# Fitting a helical minibinder to angiopoietin-related protein 2

This site on the fibrinogen C-terminal domain of human angiopoietin-related protein 2 poses a mixed chemical problem. Built mostly from loops, it presents aromatic rings, exposed backbone, an acidic stretch and several arginines. A binder has to cover the nonpolar surface while finding partners for any polar groups it shields from water. Ours is a 72-residue minibinder with two helices and an N-terminal loop.

Target sequence: DKPSGPWRDCLQALEDGHDTSSIYLVKPENTNRLMQVWCDQRHDPGGWTVIQRRLDGSVNFFRNWETYKQGFGNIDGEYWLGLENIYWLTNQGNYKLLVTMEDWSGRKVFAEYASFRLEPESEYYKLRLGRYHGNAGDSFTWHNGKQFTTLDRDHDVYTGNCAHYQKGGWWYNACAHSNLNGVWYRGGHYRSRYQDGVYWAEFRGGSYSLKKVVMMIRPNP

Starting binder sequence: KLKRRLSKEEKEAFRETFAKLFRLNLAELEEYRADGSNSEEDAREFEADIRDIIGEKEAFLAEVAAQDEEDR

In silico complex, binder last:
């Protein structure tokens, strides 16, 4: 007779006995924000709240500020959870970030960050990222401390708008070491003047669009 | 063009990150050239794209270097 939610995150659902990866209702503590998330309860040790997923190119990630703030996509497929939702989740305590990636030949790698937090919208959801660990190479720390940029809200370090060329929303610098919200190009290698694919430069470079990406968070006390 | 003056830590991160990206861009070009299934025209266009990408990064690094000169 398991509690039925909503939970503060996917780890709480797991601790209440819900060990199936599926859609769950999550409500961060001390908020009125109820959201649907995918919980990955099978990736060791379970309790992973998915905040972004790419796998088939079915969802357009070239969206404006308001859409990135609220979230978009399909919780059982490709989606972006929403900057405001991620902000409330990551400000409940110390959360680590796991990025898993798969190329078109089936090679799988990961990058893990000991802490992951967004500052509030008044600081344009500035990225705060802890120490890297993994085998993908570190393509995210260069973005640490940068504000989020979308096609209609330019907060990057470049006088032009990185999001216009990178075709996504990200904590762009000038412009990207990684671009996980970019254009999903089938087949991996792609041609584009601006390297606008789904990439993690340290893994397959900026001219290779990854087949699968998951960004997920879990408490790291 | 960069919007602002970079901190010492940001300049070093820029140089380090772009050095890695240059190596990756050159490796991508070599891999493309080695793939015998690509036409000569496609290879030429791919190389031009990669060189444009490298050139954009070189411009950013030149600006970082100019900031360093001003700081001396």
């Amino acid at each position: 007779d398991k509690p039925s939610g909503p939970w503060r995150d996917c780890l709480q659902a797991l601790e209440d006995g819900h060990d199936t990866s599926s859609i769950y209702l999550v409500k961060p503590e001390n908020t009125n924000r109820l959201m649907q998330v995918w919980c990955d309860q099978r990736h060791d040790p379970g309790g992973w709240t998915v905040i972004q997923r790419r796998l088939d190119g079915s969802v357009n990630f070239f969206r404006n500020w308001e859409t990135y703030k609220q979230g978009f996509g399909n919780i059982d497929g490709e989606y972006w959870l929403g900057l405001e939702n991620i902000y409330w989740l990551t400000n409940q305590g110390n959360y680590k970030l796991l990025v898993t990636m798969e190329d078109w030949s089936g090679r799988k790698v990961f990058a893990e960050y000991a802490s992951f937090r967004l500052e509030p919208e008044s600081e344009y959801y500035k990225l705060r990222l802890g120490r890297y660990h993994g085998n993908a190479g570190d393509s995210f720390t260069w973005h640490n401390g940068k504000q989020f940029t979308t096609l209609d809200r330019d907060h990057d370090v470049y006088t032009g708008n990185c999001a216009h060329y990178q075709k996504g929303g990200w904590w762009y610098n000038a412009c990207a070491h990684s671009n996980l919200n970019g254009v999903w190009y089938r087949g991996g290698h792609y041609r584009s003047r601006y390297q606008d694919g789904v990439y993690w430069a340290e893994f397959r470079g900026g001219s290779y669009s990854l087949k699968k990406v998951v960004m997920m968070i879990r408490p790291n006390p | 063009k960069l919007k602002r003056r970079l901190s010492k830590e940001e300049k070093e991160a820029f140089r380090e990150t772009f050095a890695k990206l240059f190596r990756l861009n050159l490796a991508e070009l070599e891999e493309y050239r080695a793939d015998g299934s690509n036409s000569e025209e496609d290879a030429r266009e791919f190389e031009a794209d990669i060189r444009d990408i490298i050139g954009e990064k070189e411009a950013f690094l030149a600006e970082v270097a100019a900031q360093d000169e001003e700081d001396r």

All structures and changes in binding described here are computational predictions, unconfirmed by measurement. Each design is made from the best design so far and compared with it.

## The N-terminal loop and the polar surface

The first design combines L6M, E31Y and I53D. In the starting binder, L6 grazes target V157, E31 hydrogen-bonds to target H189, and I53 rests against target Q195.

Predicted affinity after these substitutions is greatly reduced, and the model finds no reliable placement for the binder. Putting a charge at the nonpolar position 53 may be costly, but the three effects cannot be separated.

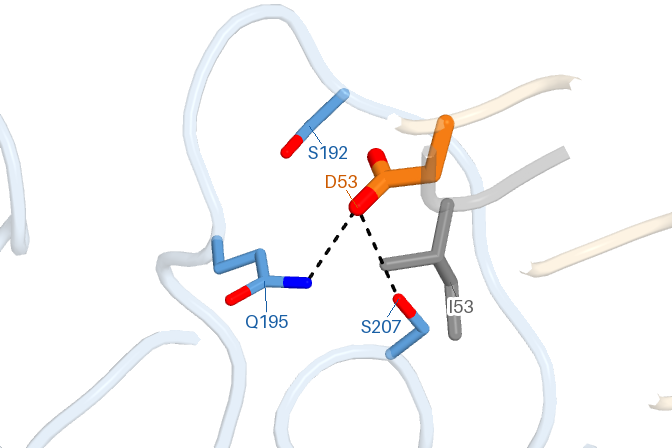
Binder I53D near target S192, Q195 and S207, with the old binder laid onto the new pose, the old side chain in gray, the new one in orange and target residues in blue. Dashes in these pictures mark polar contacts in a single prediction; the description keeps to bonds found in a majority of the models.

The next design pairs K3Y with I53Y. Binder K3 forms salt bridges with target D154 and D156, lies along target residues 156 to 159 and hydrogen-bonds to their backbone. Binder I53 contacts target Q195.

The variant is predicted to bind far more weakly than the starting design, and its position on the target is uncertain. Tyrosine cannot replace lysine's charge pairing, and a ring may also crowd position 53.

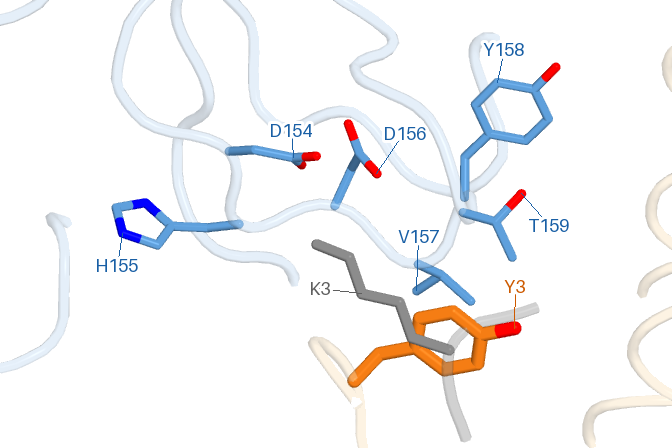
Binder K3Y beside the target loop running from D154 to T159.

L2M changes a binder leucine that only brushes target V157, T159 and A174.

The substitution slightly reduces predicted affinity. Methionine settles against target V157, and binder R4 no longer sits near the like charge of target K146. Neither change explains the small loss.

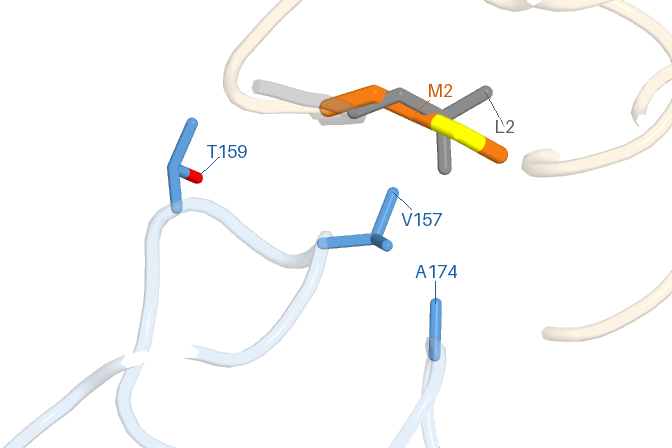
Binder L2M with target V157, T159 and A174.

E28D, K57R and A62E come together. Binder E28 lies against target G205 and S207 and hydrogen-bonds to the backbone of G206 and S207. Binder K57 has marginal contact with target Q195, and A62 has no lasting partner.

Computed affinity after these substitutions is reduced, with no dependable bound arrangement. Aspartate is one methylene shorter than glutamate and may fall short of the target backbone, although the other substitutions could be responsible. The starting design remains the best so far.

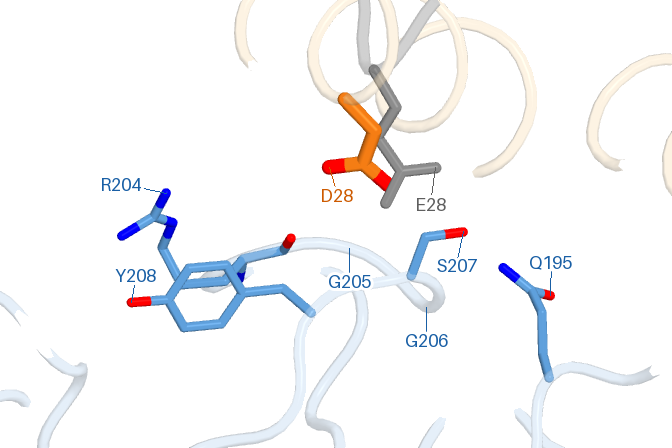
Binder E28D beside target Q195 and the stretch from R204 to Y208.

## The first helix and target W142

T17H replaces a binder threonine that sits against target W142 and H177.

The variant and the starting design are predicted to bind about equally, so it is not kept. Histidine touches the same two rings. Binder K20 and E56 gain salt bridges to target E202 and R193, while binder E10 loses its bridge to target K146 and binder F18 leaves target W142. These changes may cancel.

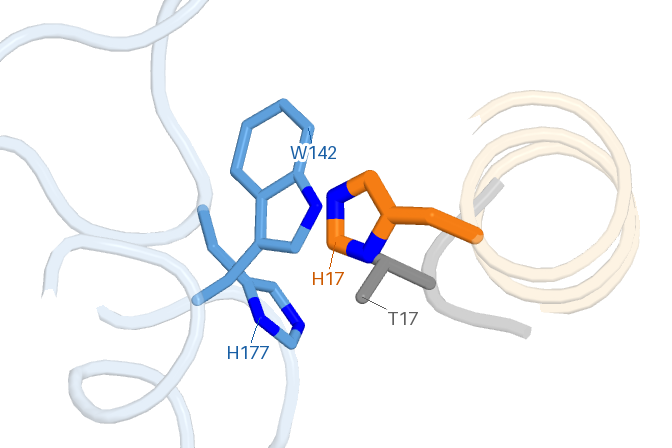
Binder T17H with target W142 and H177.

Another design pairs T17V at this position with A13G, where the binder alanine only skims target W142.

The pair enhances predicted affinity and is carried forward. G13 remains at the fringe of the interface, and V17 keeps the contacts with target W142 and H177. Valine resembles threonine with a methyl in place of the hydroxyl, which plausibly suits these rings better, though glycine may also contribute.

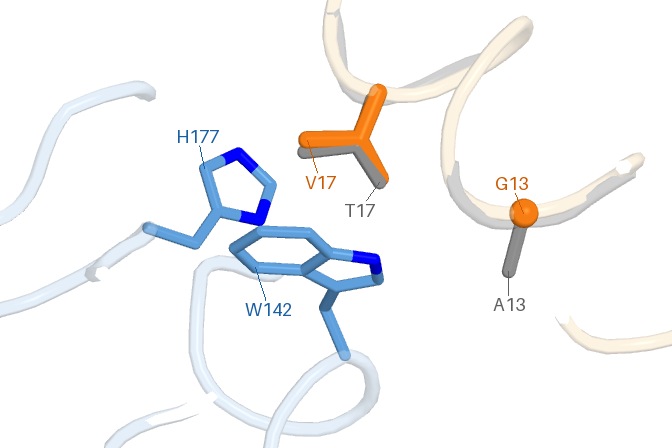
Binder T17V and A13G with target W142 and H177.

F22K changes a phenylalanine on the binder's first helix that has no persistent contact with the target.

Predicted affinity is essentially unchanged, and F22 stays. Lysine finds no steady partner either, which probably explains why so large a chemical change matters so little.

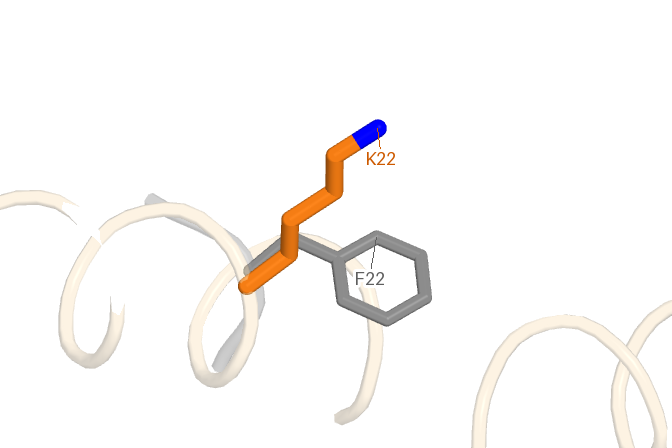
Binder F22K, with no target residue close enough to be drawn.

## The aromatic patch and the loop around target R193

F14I, E56R and V64I alter both helices. Binder F14 contacts target W142, N173 and A174, E56 lightly touches target Y194, and V64 makes no steady contact.

The variant is predicted to bind more tightly than the best design so far, and all three substitutions are kept. I14 retains the contact with target W142, I64 stays out of the interface, and binder L6 now rests on target V157. R56 lies against target Y194 and hydrogen-bonds to the backbone of target R193. Those interactions may outweigh repulsion between the two arginines, but no single substitution can be credited.

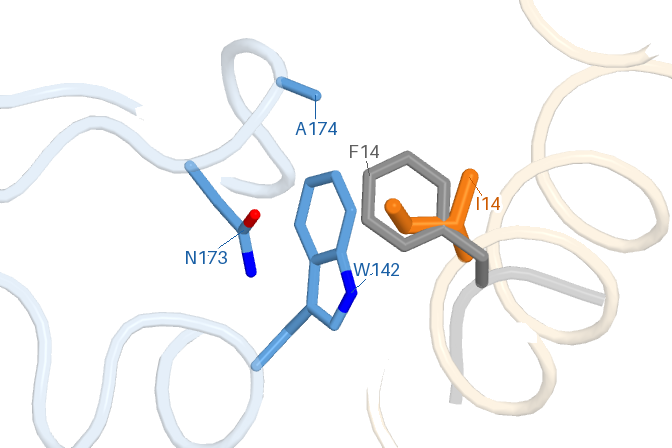
Binder F14I with target W142, N173 and A174.

R56H then replaces that arginine, the partner of target Y194 and the R193 backbone.

The substitution reduces predicted affinity, so R56 stays. Histidine touches and hydrogen-bonds to target Y194 but misses the backbone of R193, perhaps because it is shorter. Contacts also shift elsewhere, including the loss of a hydrogen bond from binder N25 to target Q195.

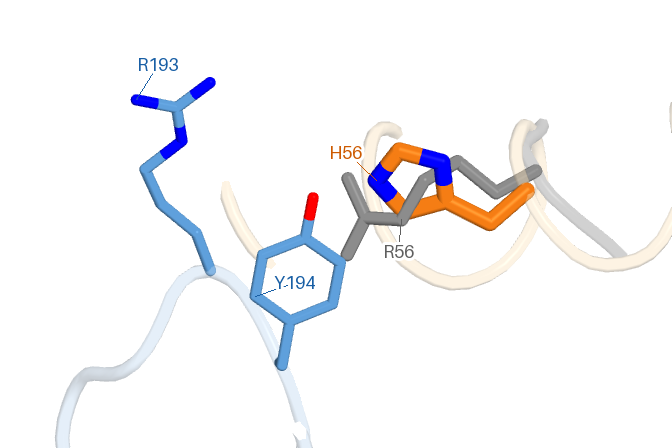
Binder R56H with target R193 and Y194.

The next design combines L6F, I53Q and R56E. Beforehand, binder L6 contacts target V157, I53 contacts target Q195, and R56 engages target R193 and Y194.

Modelled affinity is about the same, and the design is set aside. F6 still meets target V157, Q53 hydrogen-bonds to target Q195 and the R193 backbone, and E56 forms a salt bridge with R193. Binder K1 and K3, however, lose backbone hydrogen bonds to target T159 and V157, possibly offsetting these gains.

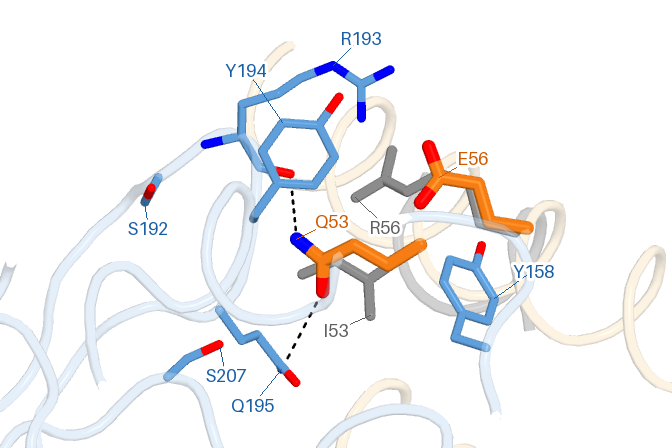
Binder I53Q and R56E near target S192, R193, Y194 and Q195.

## The rim of the interface

G13E places a charged side chain where the binder glycine hardly reaches target W142.

The variant is predicted to bind more tightly and becomes the best design so far. E13 also makes only glancing contact with W142, so direct interaction does not explain the gain. Elsewhere, binder F18 meets target A174, binder F60 meets target T159, and the N-terminal loop trades its backbone pairing for a hydrogen bond from K3 to the backbone of target G160. Glutamate favors helices more than glycine does and may steady the first helix.

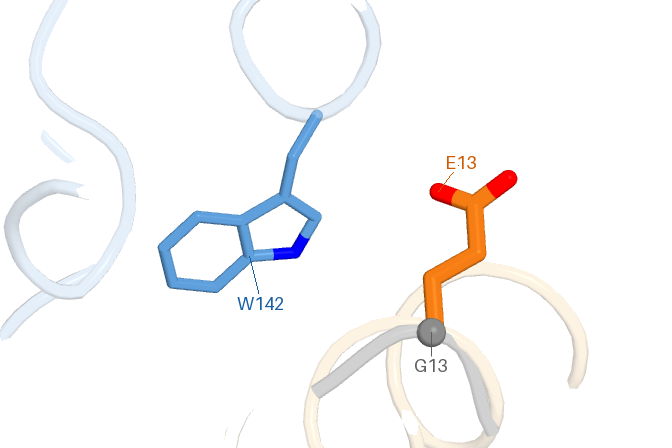
Binder G13E beside target W142.

K8R and D68E preserve charge at two binder positions that have no regular target partner.

The substitutions are roughly neutral for predicted affinity and are not kept. Neither new side chain engages the target steadily, which probably accounts for the lack of effect.

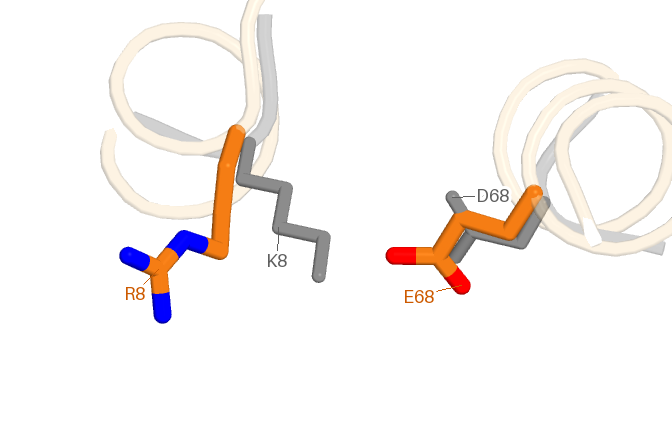
Binder K8R and D68E, with no target residue near enough to be drawn.

## The binding faces of the two helices

E28L is paired with F46L. Binder E28 hydrogen-bonds to the backbone of target G206 and S207, while F46 lies against target R191 and S207.

Predicted affinity falls sharply, and no trustworthy complex emerges. Leucine's side chain cannot make glutamate's hydrogen bonds. Together with the E28D design, this suggests that both length and polarity matter at position 28, although neither substitution is tested alone.

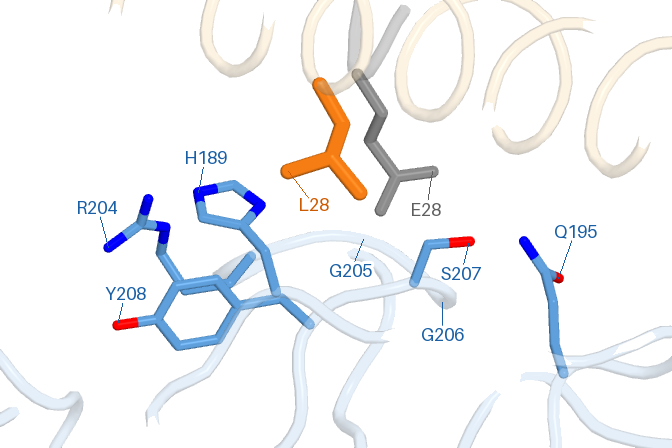
Binder E28L near target H189, Q195 and residues R204 to Y208.

K57R now appears by itself, replacing the binder lysine that grazes target Q195.

The variant is predicted to bind far more weakly than the best design so far. Arginine also just brushes Q195, so local contacts do not explain the drop. Binder K1 regains its backbone pairing with target T159, while the K3, F18 and F60 contacts that arrived with G13E disappear, suggesting a shift in how the binder sits.

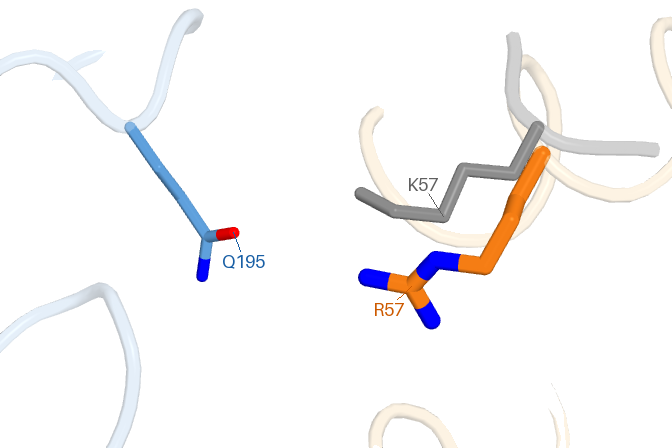
Binder K57R beside target Q195.

V17T and R56E restore two starting residues. Binder V17 rests on target W142 and H177, and R56 contacts target Y194 and the R193 backbone.

The pair greatly reduces predicted affinity and is discarded. T17 touches both rings and adds a hydrogen bond to target W142, but E56 scarcely reaches target Y194. Binder I14 and F18 also lose contact with target W142 and A174, respectively. Since R56E was tolerated alongside L6F and I53Q, the loss may reflect threonine, the different neighbors of E56, or both.

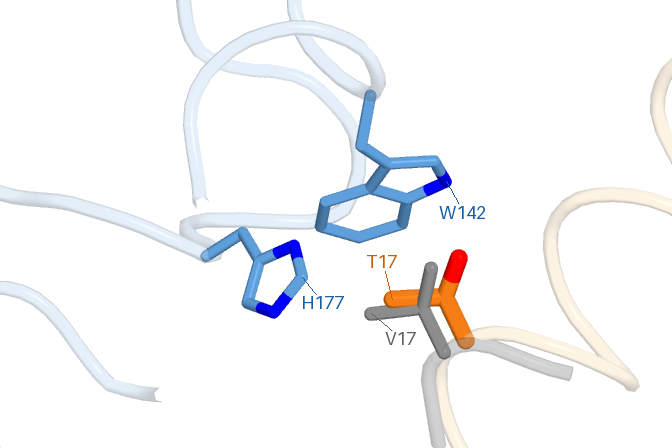
Binder V17T with target W142 and H177.

## The whole interface

The best design overall is the G13E variant, which differs from the start by A13E, F14I, T17V, E56R and V64I. It is predicted to bind far more tightly than the starting design, with a confidently modelled interface.

Final binder sequence: KLKRRLSKEEKEEIREVFAKLFRLNLAELEEYRADGSNSEEDAREFEADIRDIIGRKEAFLAEIAAQDEEDR

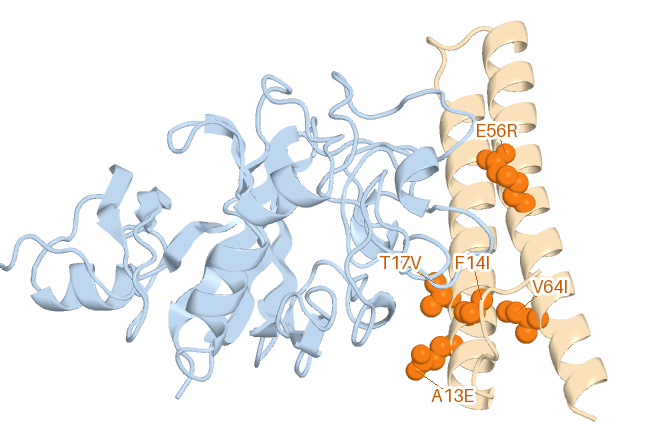
The final complex, with the target in pale blue, the binder in pale orange and the side chains that differ from the start as orange spheres.

The predictions favor nonpolar side chains around target W142, H177 and A174, supplied by binder I14, V17 and F18, with L6 and F60 covering the area around target V157. Binder L24, F46 and I53 extend this packing to target A201, R191 and Q195. They also favor complementary charges: lysine at binder position 3 for target D154 and D156, and acidic residues at 31, 45, 49 and 52 for target R204, R191 and R193.

Exposed target backbone appears to suit long polar side chains, with glutamate at binder position 28 and arginine rather than histidine at 56. At the rim, glutamate is preferred to glycine at 13. The clearest single substitution to avoid is K57R. Replacing K3 or E28, putting aspartate or tyrosine at 53, and reverting 17 and 56 together also look unfavorable, though that evidence comes only from combined substitutions.